# Designing a nanobody against NapD

The surface that this nanobody covers on NapD, a periplasmic nitrate reductase chaperone from Bacteroidota, is made of beta strands and the loops beside them, including the stretch at the C-terminal end of the sequence. It mixes hydrophobic side chains with polar and charged ones.

Target sequence: MPIKSYLAHPIAGKKEELMTALVSLGQCEVIPAENQNILVLVTDTHTEKEDEILKEKIEALSSLKLLALVSGFNTSQ

The binder is a 123-residue nanobody (VHH), whose variable loops are called CDR1, CDR2 and CDR3.

Starting design: EVQLLESGGGEVQPGGSLRLSCAASGFTFSDYIMSWYRQAPGKQREWVSTIDPDGGTNYAESVKGRFTISRDNAKNTLYLQMSSLRAEDTAVYYCATLRLRGPSGKKTVYFYWGQGTLVTVKP

This is the structural model for those sequences.
């Protein structure tokens, strides 16, 4: 069950737009940084195929500058 | 108070190597992910590498194979070994960690950064 964590860097001035777009995709939790133009994104999919499809959708968002994988988050919140 | 202090920056020839260090205090270092970021002149800050508490690592594609992140939990110190340096690696390098903050349902993330250490790769 792939669970991935990312630092999502919005294009300058587009943090709210990116947050809205990510929330609308589903299958992910979006946590904004209060003191930086950065979002933490946690994706939770059922298969590696679904994970790849979701990542492709995220990477295609026009409000996203950079998506950086940050491993090691525990999924059992 | 979380404090992060980077060191080890300097001037280096293309193809050279440097090792950066980050001294951490004010939190339980061994429990947190640690990251390196960098900011080149006139550009936005970009992610370089992350190491989790269990030693798992990940790298930006532009540095994969050339940079190695490591940690020494006994010394509360994060490292970045840089090799095969290029002019494009010239930047201020920042040590970072993050913490979740806020009540359930309205959580945010707060980033802590050091003041940075300058790496200059001469042309």
């Amino acid at each position: 069950m792939p669970i991935k964590s990312y630092l999502a860097h919005p294009i300058a001035g587009k943090k709210e737009e990116l947050m809205t777009a990510l929330v609308s995709l589903g299958q992910c939790e979006v946590i904004p940084a209060e003191n930086q133009n950065i979002l933490v994104l946690v994706t939770d999919t059922h298969t590696e195929k679904e994970d790849e499809i979701l990542k492709e959708k995220i990477e295609a968002l026009s409000s996203l500058k950079l998506l950086a994988l940050v491993s090691g988050f525990n999924t059992s919140q | 108070e979380v404090q992060l202090l980077e060191s080890g920056g300097g001037e280096v020839q293309p193809g050279g190597s440097l090792r950066l260090s980050c001294a951490a205090s004010g939190f339980t270092f061994s429990d947190y992910i640690m990251s390196w970021y960098r900011q080149a002149p006139g550009k936005q800050r970009e992610w370089v590498s992350t190491i989790d508490p269990d030693g798992g690592t990940n790298y930006a594609e532009s540095v994969k194979g050339r940079f190695t992140i490591s940690r020494d939990n006994a010394k509360n110190t994060l490292y970045l070994q840089m090799s095969s340096l290029r002019a494009e690696d010239t930047a201020v390098y920042y040590c970072a960690t993050l913490r979740l903050r806020g009540p359930s349902g309205k959580k945010t993330v707060y980033f802590y950064w050091g003041q940075g250490t300058l790496v200059t790769v001469k042309p």

All structures and binding effects described here are computed predictions, not measurements. Residues are numbered sequentially along each chain rather than by an antibody scheme. Each round mutates the best design so far and is judged against it. The starting design has no reliably modelled position on the target.

## The middle of CDR3

In round 1, after Gly102Val and Thr108Ser, the binder is predicted to gain affinity over the starting design. It now takes a defined position, in which its Ser108 lies against Glu34 in a target loop and hydrogen-bonds to it, a natural role for a small hydroxyl side chain. Binder Val102 makes no lasting contact. Neither mutation is tested alone, so the gain belongs to the pair, and both are carried forward.

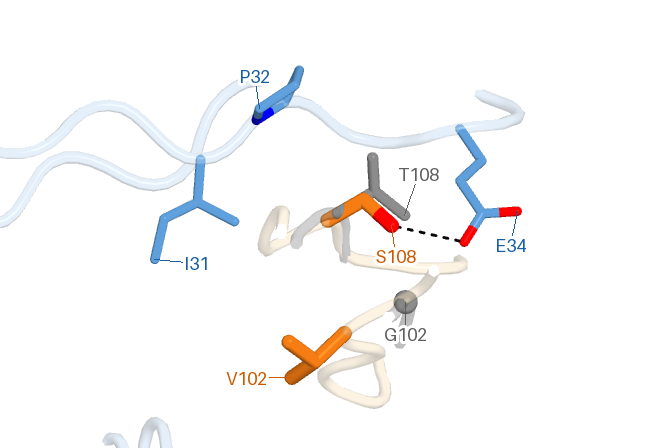
Thr108Ser and Gly102Val near target Ile31, Pro32 and Glu34, with old side chains in gray, new ones in orange and target residues in blue. Only one of the repeated predictions is pictured each time, with dashes for its possible hydrogen bonds; the text follows the consensus of the predictions, so the two can differ.

In round 2, Pro103Arg is likely an improvement, and it is kept. Neither proline nor arginine at this CDR3 position touches the target consistently, so the contacts do not explain the gain. Removing proline's backbone constraint may let the loop settle more comfortably.

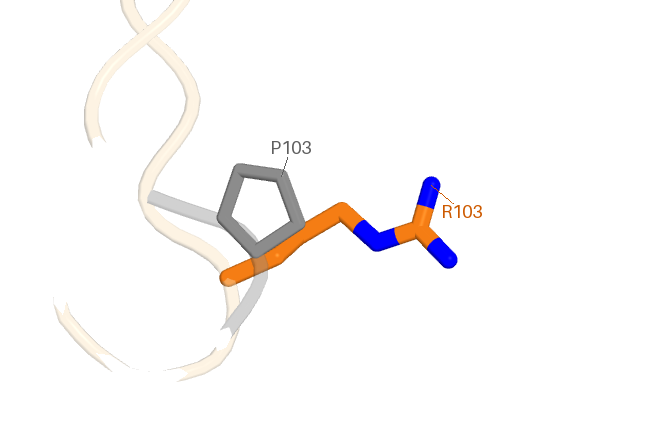
Pro103Arg, with no target residue near enough to be drawn.

## CDR2 and the flanks of CDR3

In round 3, Asn58Ser is predicted to be neutral for binding. In CDR2, the asparagine only grazes the target strand residues Ala68 and Leu69, and the serine grazes just Leu69. Elsewhere, binder Pro53 gains contact with target Gly72, and binder Leu100 with target Ile31, without a net benefit. Asn58 stays.

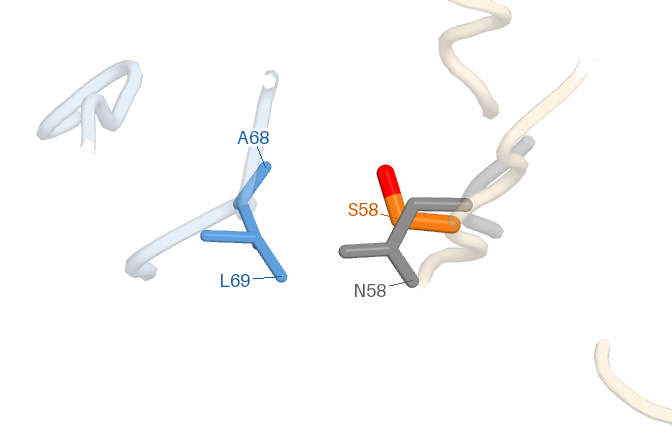
Asn58Ser beside target Ala68 and Leu69.

In round 4, the Tyr110Gln and Phe111Arg mutations severely compromise predicted affinity. Beforehand, binder Tyr110 rests on target Glu34 and Asn35, while binder Phe111 sits against target Ala33, Gln36 and Ile38 and makes a backbone hydrogen bond to Asn35. The variant cannot be placed reliably and is dropped. Flexible polar side chains probably replace these broad rings poorly, although the two effects cannot be separated here.

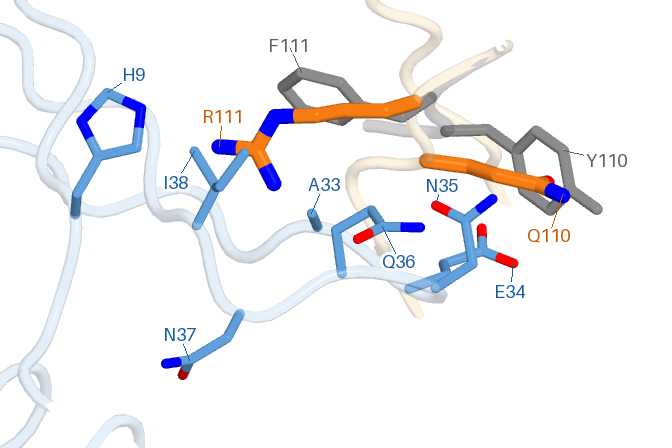
Tyr110Gln and Phe111Arg laid onto the earlier design's pose, with target His9 and Ala33 through Ile38.

In round 5, carrying Leu98Phe, the binder forms a stronger modelled interaction than the best design so far. The leucine, at the start of CDR3, contacts only target Phe73. Phenylalanine keeps that contact and also reaches Leu7 and Val40 on the target's strands, while binder Leu100 gains contact with Phe73. The larger ring seems to cover this hydrophobic patch more fully, and it is carried forward.

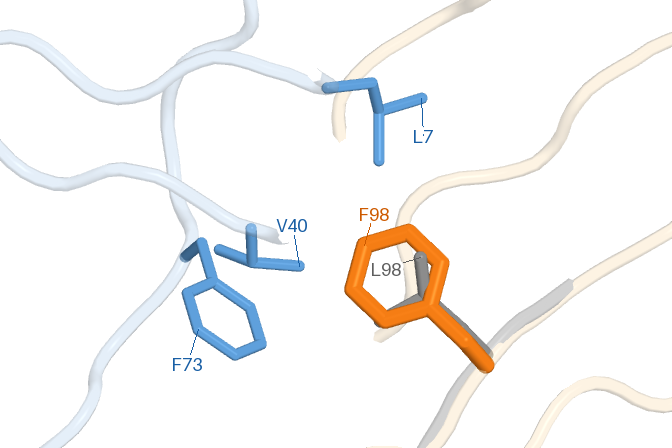
Leu98Phe with target Leu7, Val40 and Phe73.

## Along the target's Glu29 to Ile38 stretch

Round 6 evaluates Phe111Leu, and this binder is predicted to bind far more weakly than the best design so far. The phenylalanine's fit against target Ala33, Gln36 and Ile38 gives way to a model with no dependable binding position. Since leucine is also hydrophobic, the site appears to need the size or flat shape of a ring as well. Phe111 stays.

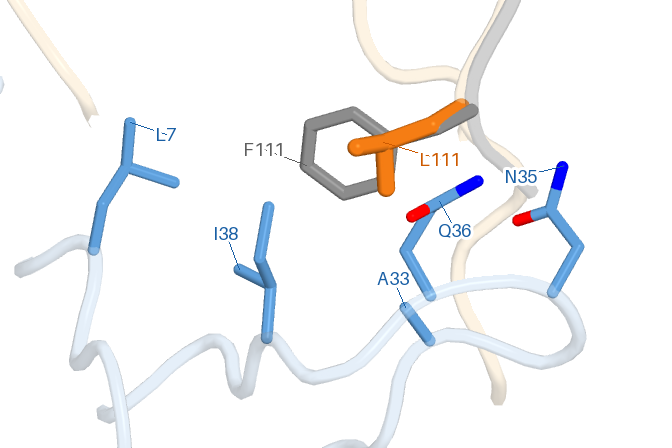
Phe111Leu among target Leu7, Ala33, Asn35, Gln36 and Ile38.

In round 7, after Lys107Thr, the binder is expected to show a large loss in affinity. This CDR3 lysine forms a salt bridge with target Glu29, lies along Ile31 and hydrogen-bonds to the backbone of Thr75. With threonine, no convincing complex emerges, plausibly because a short, neutral side chain supplies neither the charge nor the reach. Lys107 is retained.

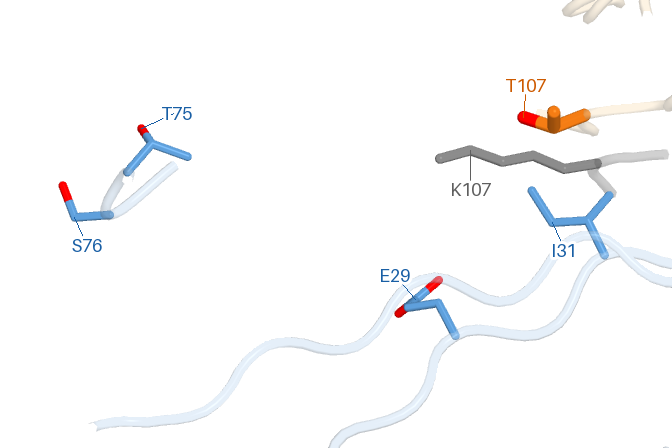
Lys107Thr with target Glu29, Ile31, Thr75 and Ser76.

In round 8, Asn58Met with Tyr110His is likely a major setback. In the best design so far, binder Asn58 now hydrogen-bonds to the backbone of target Leu69, and binder Tyr110 covers target Glu34 and Asn35. Methionine lacks the amide for such a bond, and histidine offers a smaller ring. Either could explain why the variant has no settled position, and neither is kept.

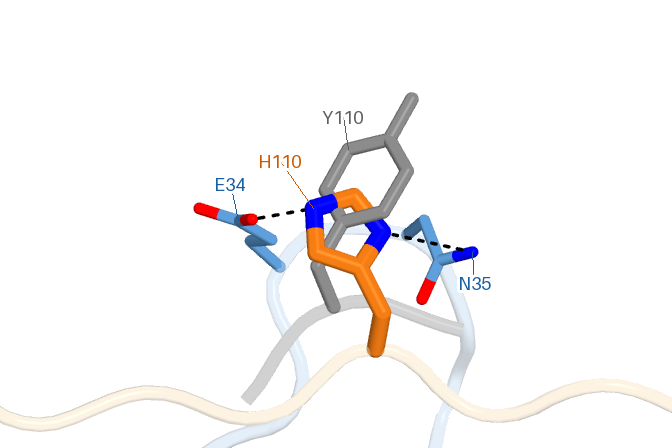
Tyr110His beside target Glu34 and Asn35.

In round 9, the combination of Asp54Asn and Ser108Lys is predicted to be highly unfavorable for binding. Binder Asp54 only brushes target Ser71, whereas binder Ser108 hydrogen-bonds to target Glu34. A lysine might seem a good partner for that glutamate, yet the variant cannot be positioned with confidence. Crowding at position 108 is one possible cause, though Asp54Asn may contribute. Both are discarded.

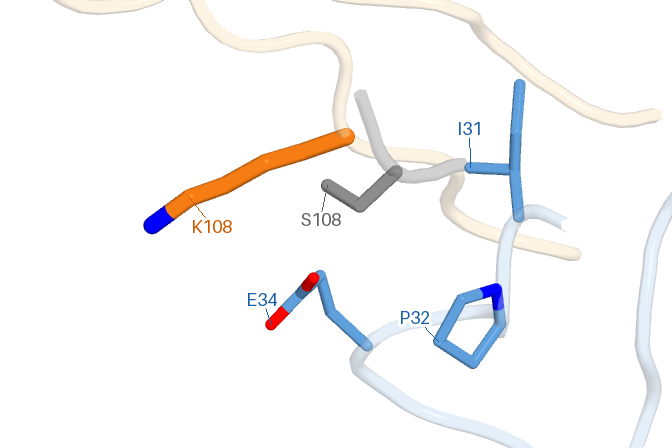
Ser108Lys near target Ile31, Pro32 and Glu34.

In round 10, the Asn58Gln and Phe111Leu mutations sharply reduce computed affinity and are dropped. No reliable complex remains to show the bond from binder position 58 to target Leu69, or the contacts of position 111 around target Ile38. Phe111Leu does comparable damage alone in round 6, so this result says little about the glutamine.

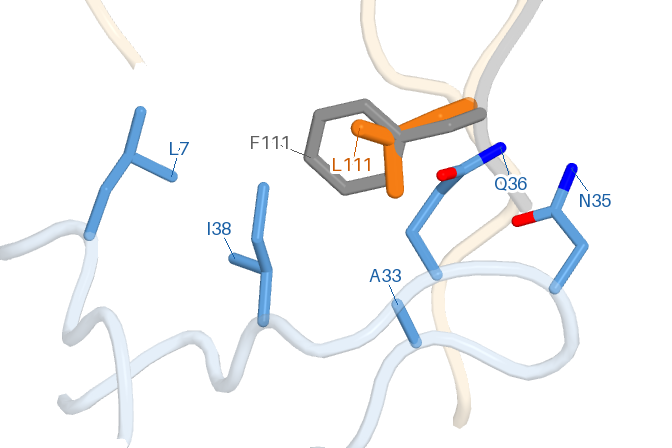
Phe111Leu with target Leu7, Ala33, Asn35, Gln36 and Ile38.

In round 11, carrying Ser108Met, the binder forms a much weaker predicted interaction than the best design so far. Methionine still touches target Glu34 but loses the hydrogen bond. Other contacts also disappear: binder Asp52 with target Ser71, binder Leu100 with target Phe73, and the packing of binder Arg101 against Glu34. A new contact between binder Ile33 and target Gly72 does not compensate. Position 108 appears to suit a small hydrogen-bonding residue, and serine stays.

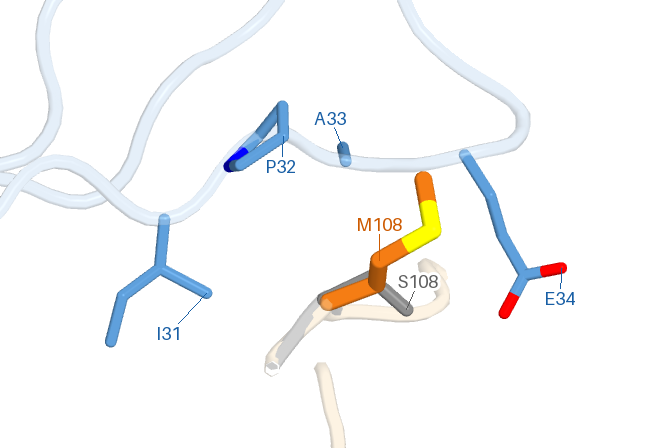
Ser108Met beside target Ile31 through Glu34.

Round 12 evaluates Phe98Tyr with Ser108Met, and this binder is expected to bind more weakly than the best design so far. The tyrosine keeps target Val40 but trades Leu7 and Phe73 for Asn74, with which it also makes a backbone hydrogen bond. The methionine touches target Pro32 and Glu34 without serine's hydrogen bond. Binder Arg101 no longer rests on Glu34, and binder Lys107 loses its bond to target Thr75. The loss is milder than with Ser108Met alone, so the tyrosine is not necessarily harmful, but neither mutation is kept.

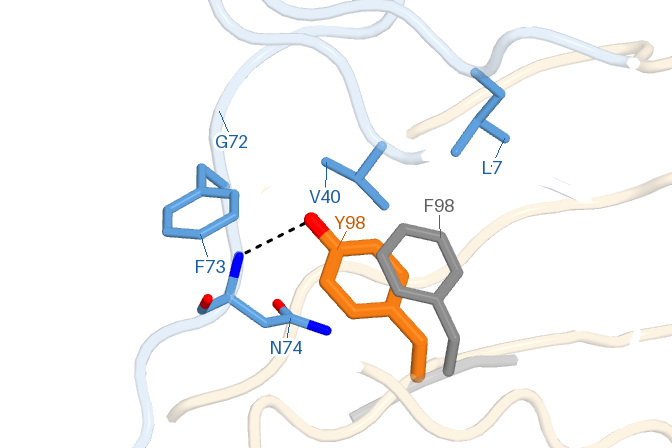
Phe98Tyr with target Leu7, Val40, Gly72, Phe73 and Asn74.

## CDR2 and the target's Leu69 to Gly72 stretch

In round 13, after Asp52Gly and Asp54His, the binder is predicted to show a large gain in affinity. Binder Asp52 lies against target Val70 and Ser71 and hydrogen-bonds to the latter, whereas glycine scarcely reaches Ser71. His54 loses even the faint Ser71 contact of the aspartate it replaces. Binder Ile33 gains contact with target Gly72, and binder Leu100 leaves target Phe73.

These mostly lost contacts do not explain the gain. Removing two negative charges may help against a target that is acidic overall, or spare the cost of stripping water from a carboxylate. Both mutations are carried forward, with their separate effects unknown.

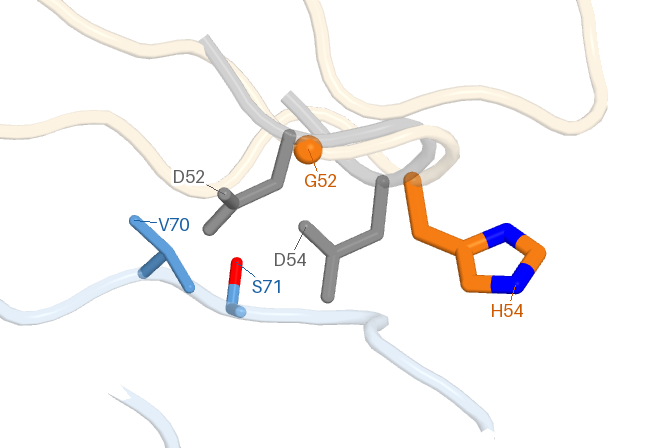
Asp52Gly and Asp54His near target Val70 and Ser71.

In round 14, Pro53Leu with Asn58Met is likely a large step backward. Binder Pro53 sits against target Gly72, but leucine only skims Ser71 and Gly72, and binder Ile33 loses its Gly72 contact too. The methionine touches target Leu69 without asparagine's hydrogen bond to that backbone. A looser fit of CDR2 could stem from either mutation, and both are dropped.

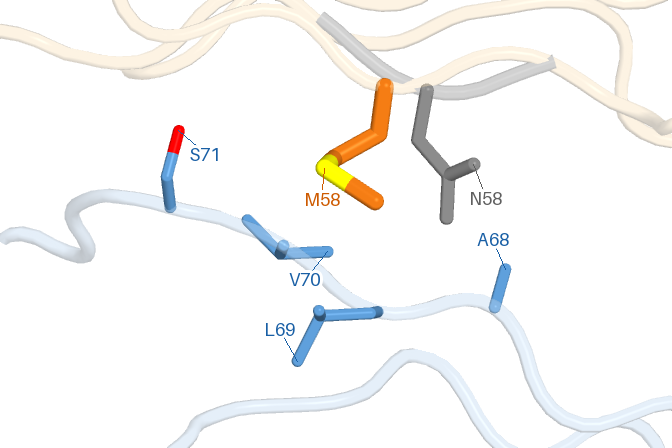
Asn58Met beside target Ala68 through Ser71.

## CDR3 around target Glu29 and Glu34

In round 15, the pairing of Tyr110Thr and Phe111Tyr is computed to be very unfavorable for binding. The original rings cover much of the target loop from Ala33 to Ile38, while the variant finds no clear position. Threonine removes one ring, and tyrosine adds a hydroxyl to the other that may not fit. The cause is unresolved, and neither is kept.

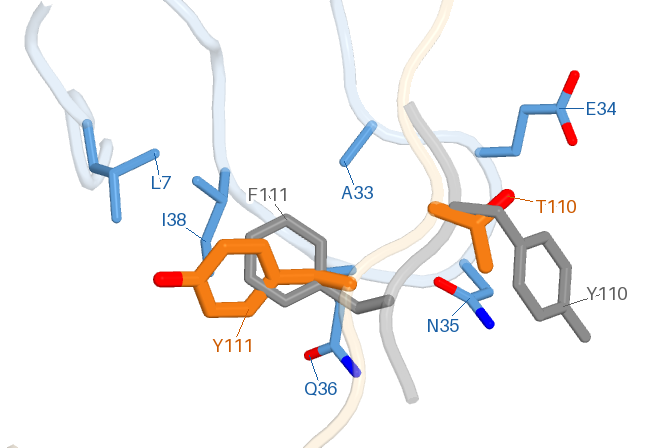
Tyr110Thr and Phe111Tyr with target Leu7, Ala33 through Gln36, and Ile38.

In round 16, the Lys107Asn and Val109Phe mutations greatly compromise predicted affinity. Binder Lys107 pairs with target Glu29 and leans on Ile31. Binder Val109 makes backbone-to-backbone hydrogen bonds with target Pro32 and Glu34 and nestles against Ala33 and Val40. The variant has no trustworthy placement and is discarded. The lost charge may be enough, as round 7 suggests, though a bulky ring could also disturb the backbone pairing.

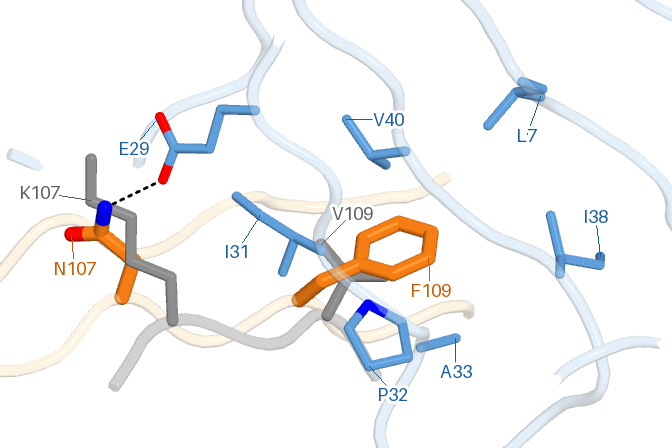
Lys107Asn and Val109Phe among target residues including Glu29, Ile31, Pro32, Ala33 and Val40.

In round 17, carrying Arg101Gln and Phe111Trp, the binder forms a modelled interaction that roughly matches that of the best design so far. Glutamine gives up arginine's salt bridge to target Glu34 and hardly touches it. Tryptophan keeps target Gln36, Ile38 and the backbone hydrogen bond to Asn35, while exchanging Ala33 for Leu7. A larger ring thus seems tolerated, although a gain at one position could mask a loss at the other. Neither mutation is adopted.

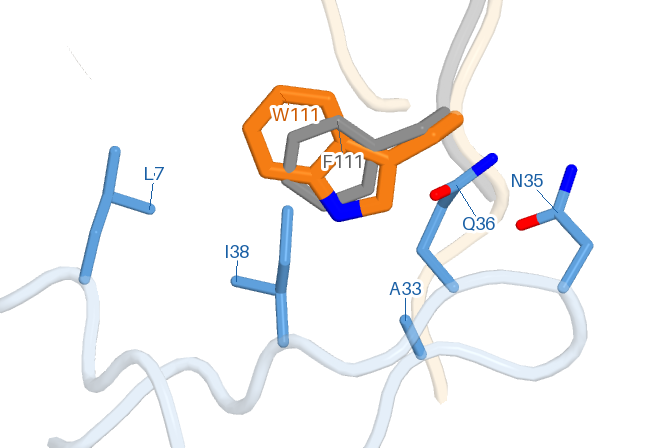
Phe111Trp with target Leu7, Ala33, Asn35, Gln36 and Ile38.

Round 18 evaluates Leu100Val with Lys107Ala, and this binder is predicted to bind far more weakly than the best design so far. Beforehand, binder Leu100 rests on target Thr75, and binder Lys107 engages target Glu29 and Ile31. With both shortened, the complex is no longer well defined, and the pair is dropped. This agrees with the other replacements of Lys107, leaving the effect of valine uncertain.

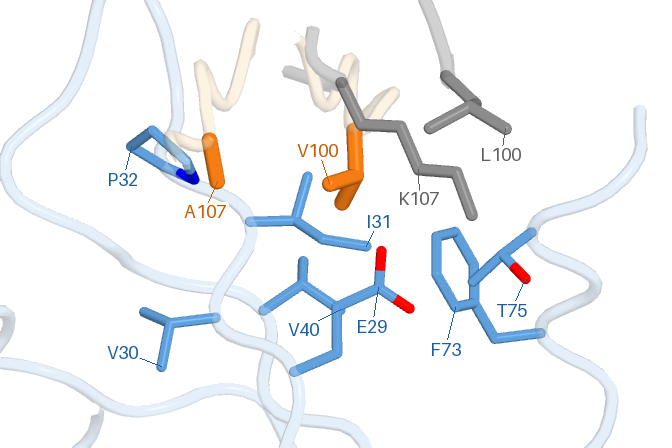
Leu100Val and Lys107Ala laid onto the earlier design's pose, with target residues including Glu29, Ile31, Phe73 and Thr75.

## The whole interface

The best design overall comes from round 13 and carries Asp52Gly, Asp54His, Leu98Phe, Gly102Val, Pro103Arg and Thr108Ser. It has a confidently modelled interface and is predicted to bind far better than the starting design.

Final design: EVQLLESGGGEVQPGGSLRLSCAASGFTFSDYIMSWYRQAPGKQREWVSTIGPHGGTNYAESVKGRFTISRDNAKNTLYLQMSSLRAEDTAVYYCATFRLRVRSGKKSVYFYWGQGTLVTVKP

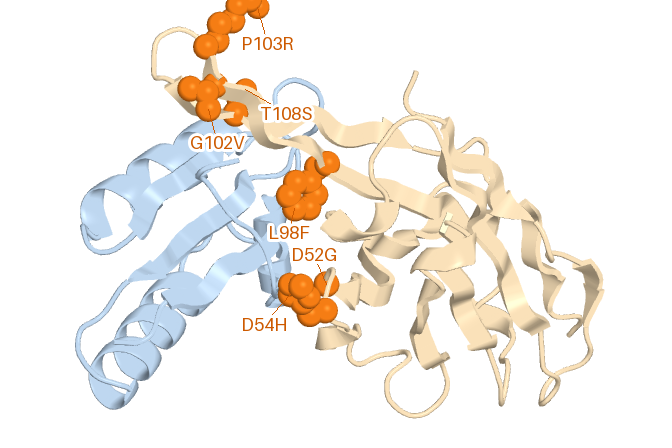
The final complex, with the target in pale blue, the binder in pale orange and side chains that differ from the start as orange spheres.

Several binder residues that are never mutated also contribute contacts. Ile33 in CDR1 covers target Val70 through Phe73, and Thr50 in CDR2 meets target Val70. In the framework, Tyr37 hydrogen-bonds to target His9 and touches Ile38, Trp47 lies on target His9, Leu66 and Ala68, and Trp113 meets target Gln36.

The predictions favor a binder anchored by CDR3 positions 107 to 111. That means a long, positive lysine at 107 for target Glu29, a small hydrogen-bonding serine at 108 for target Glu34, and an aromatic ring at 111, phenylalanine or possibly tryptophan, against target Gln36 and Ile38. Binder Val109 and Tyr110 look worth preserving, although they are only changed alongside other residues. At binder position 98, phenylalanine is favored over leucine for the hydrophobic patch of target Leu7, Val40 and Phe73.

In CDR2, the predictions favor Gly52 and His54 together over the two aspartates, and give no reason to replace Pro53 or Asn58. They weigh most clearly against a short, neutral residue at binder position 107, a long side chain at 108 and leucine in place of the ring at 111.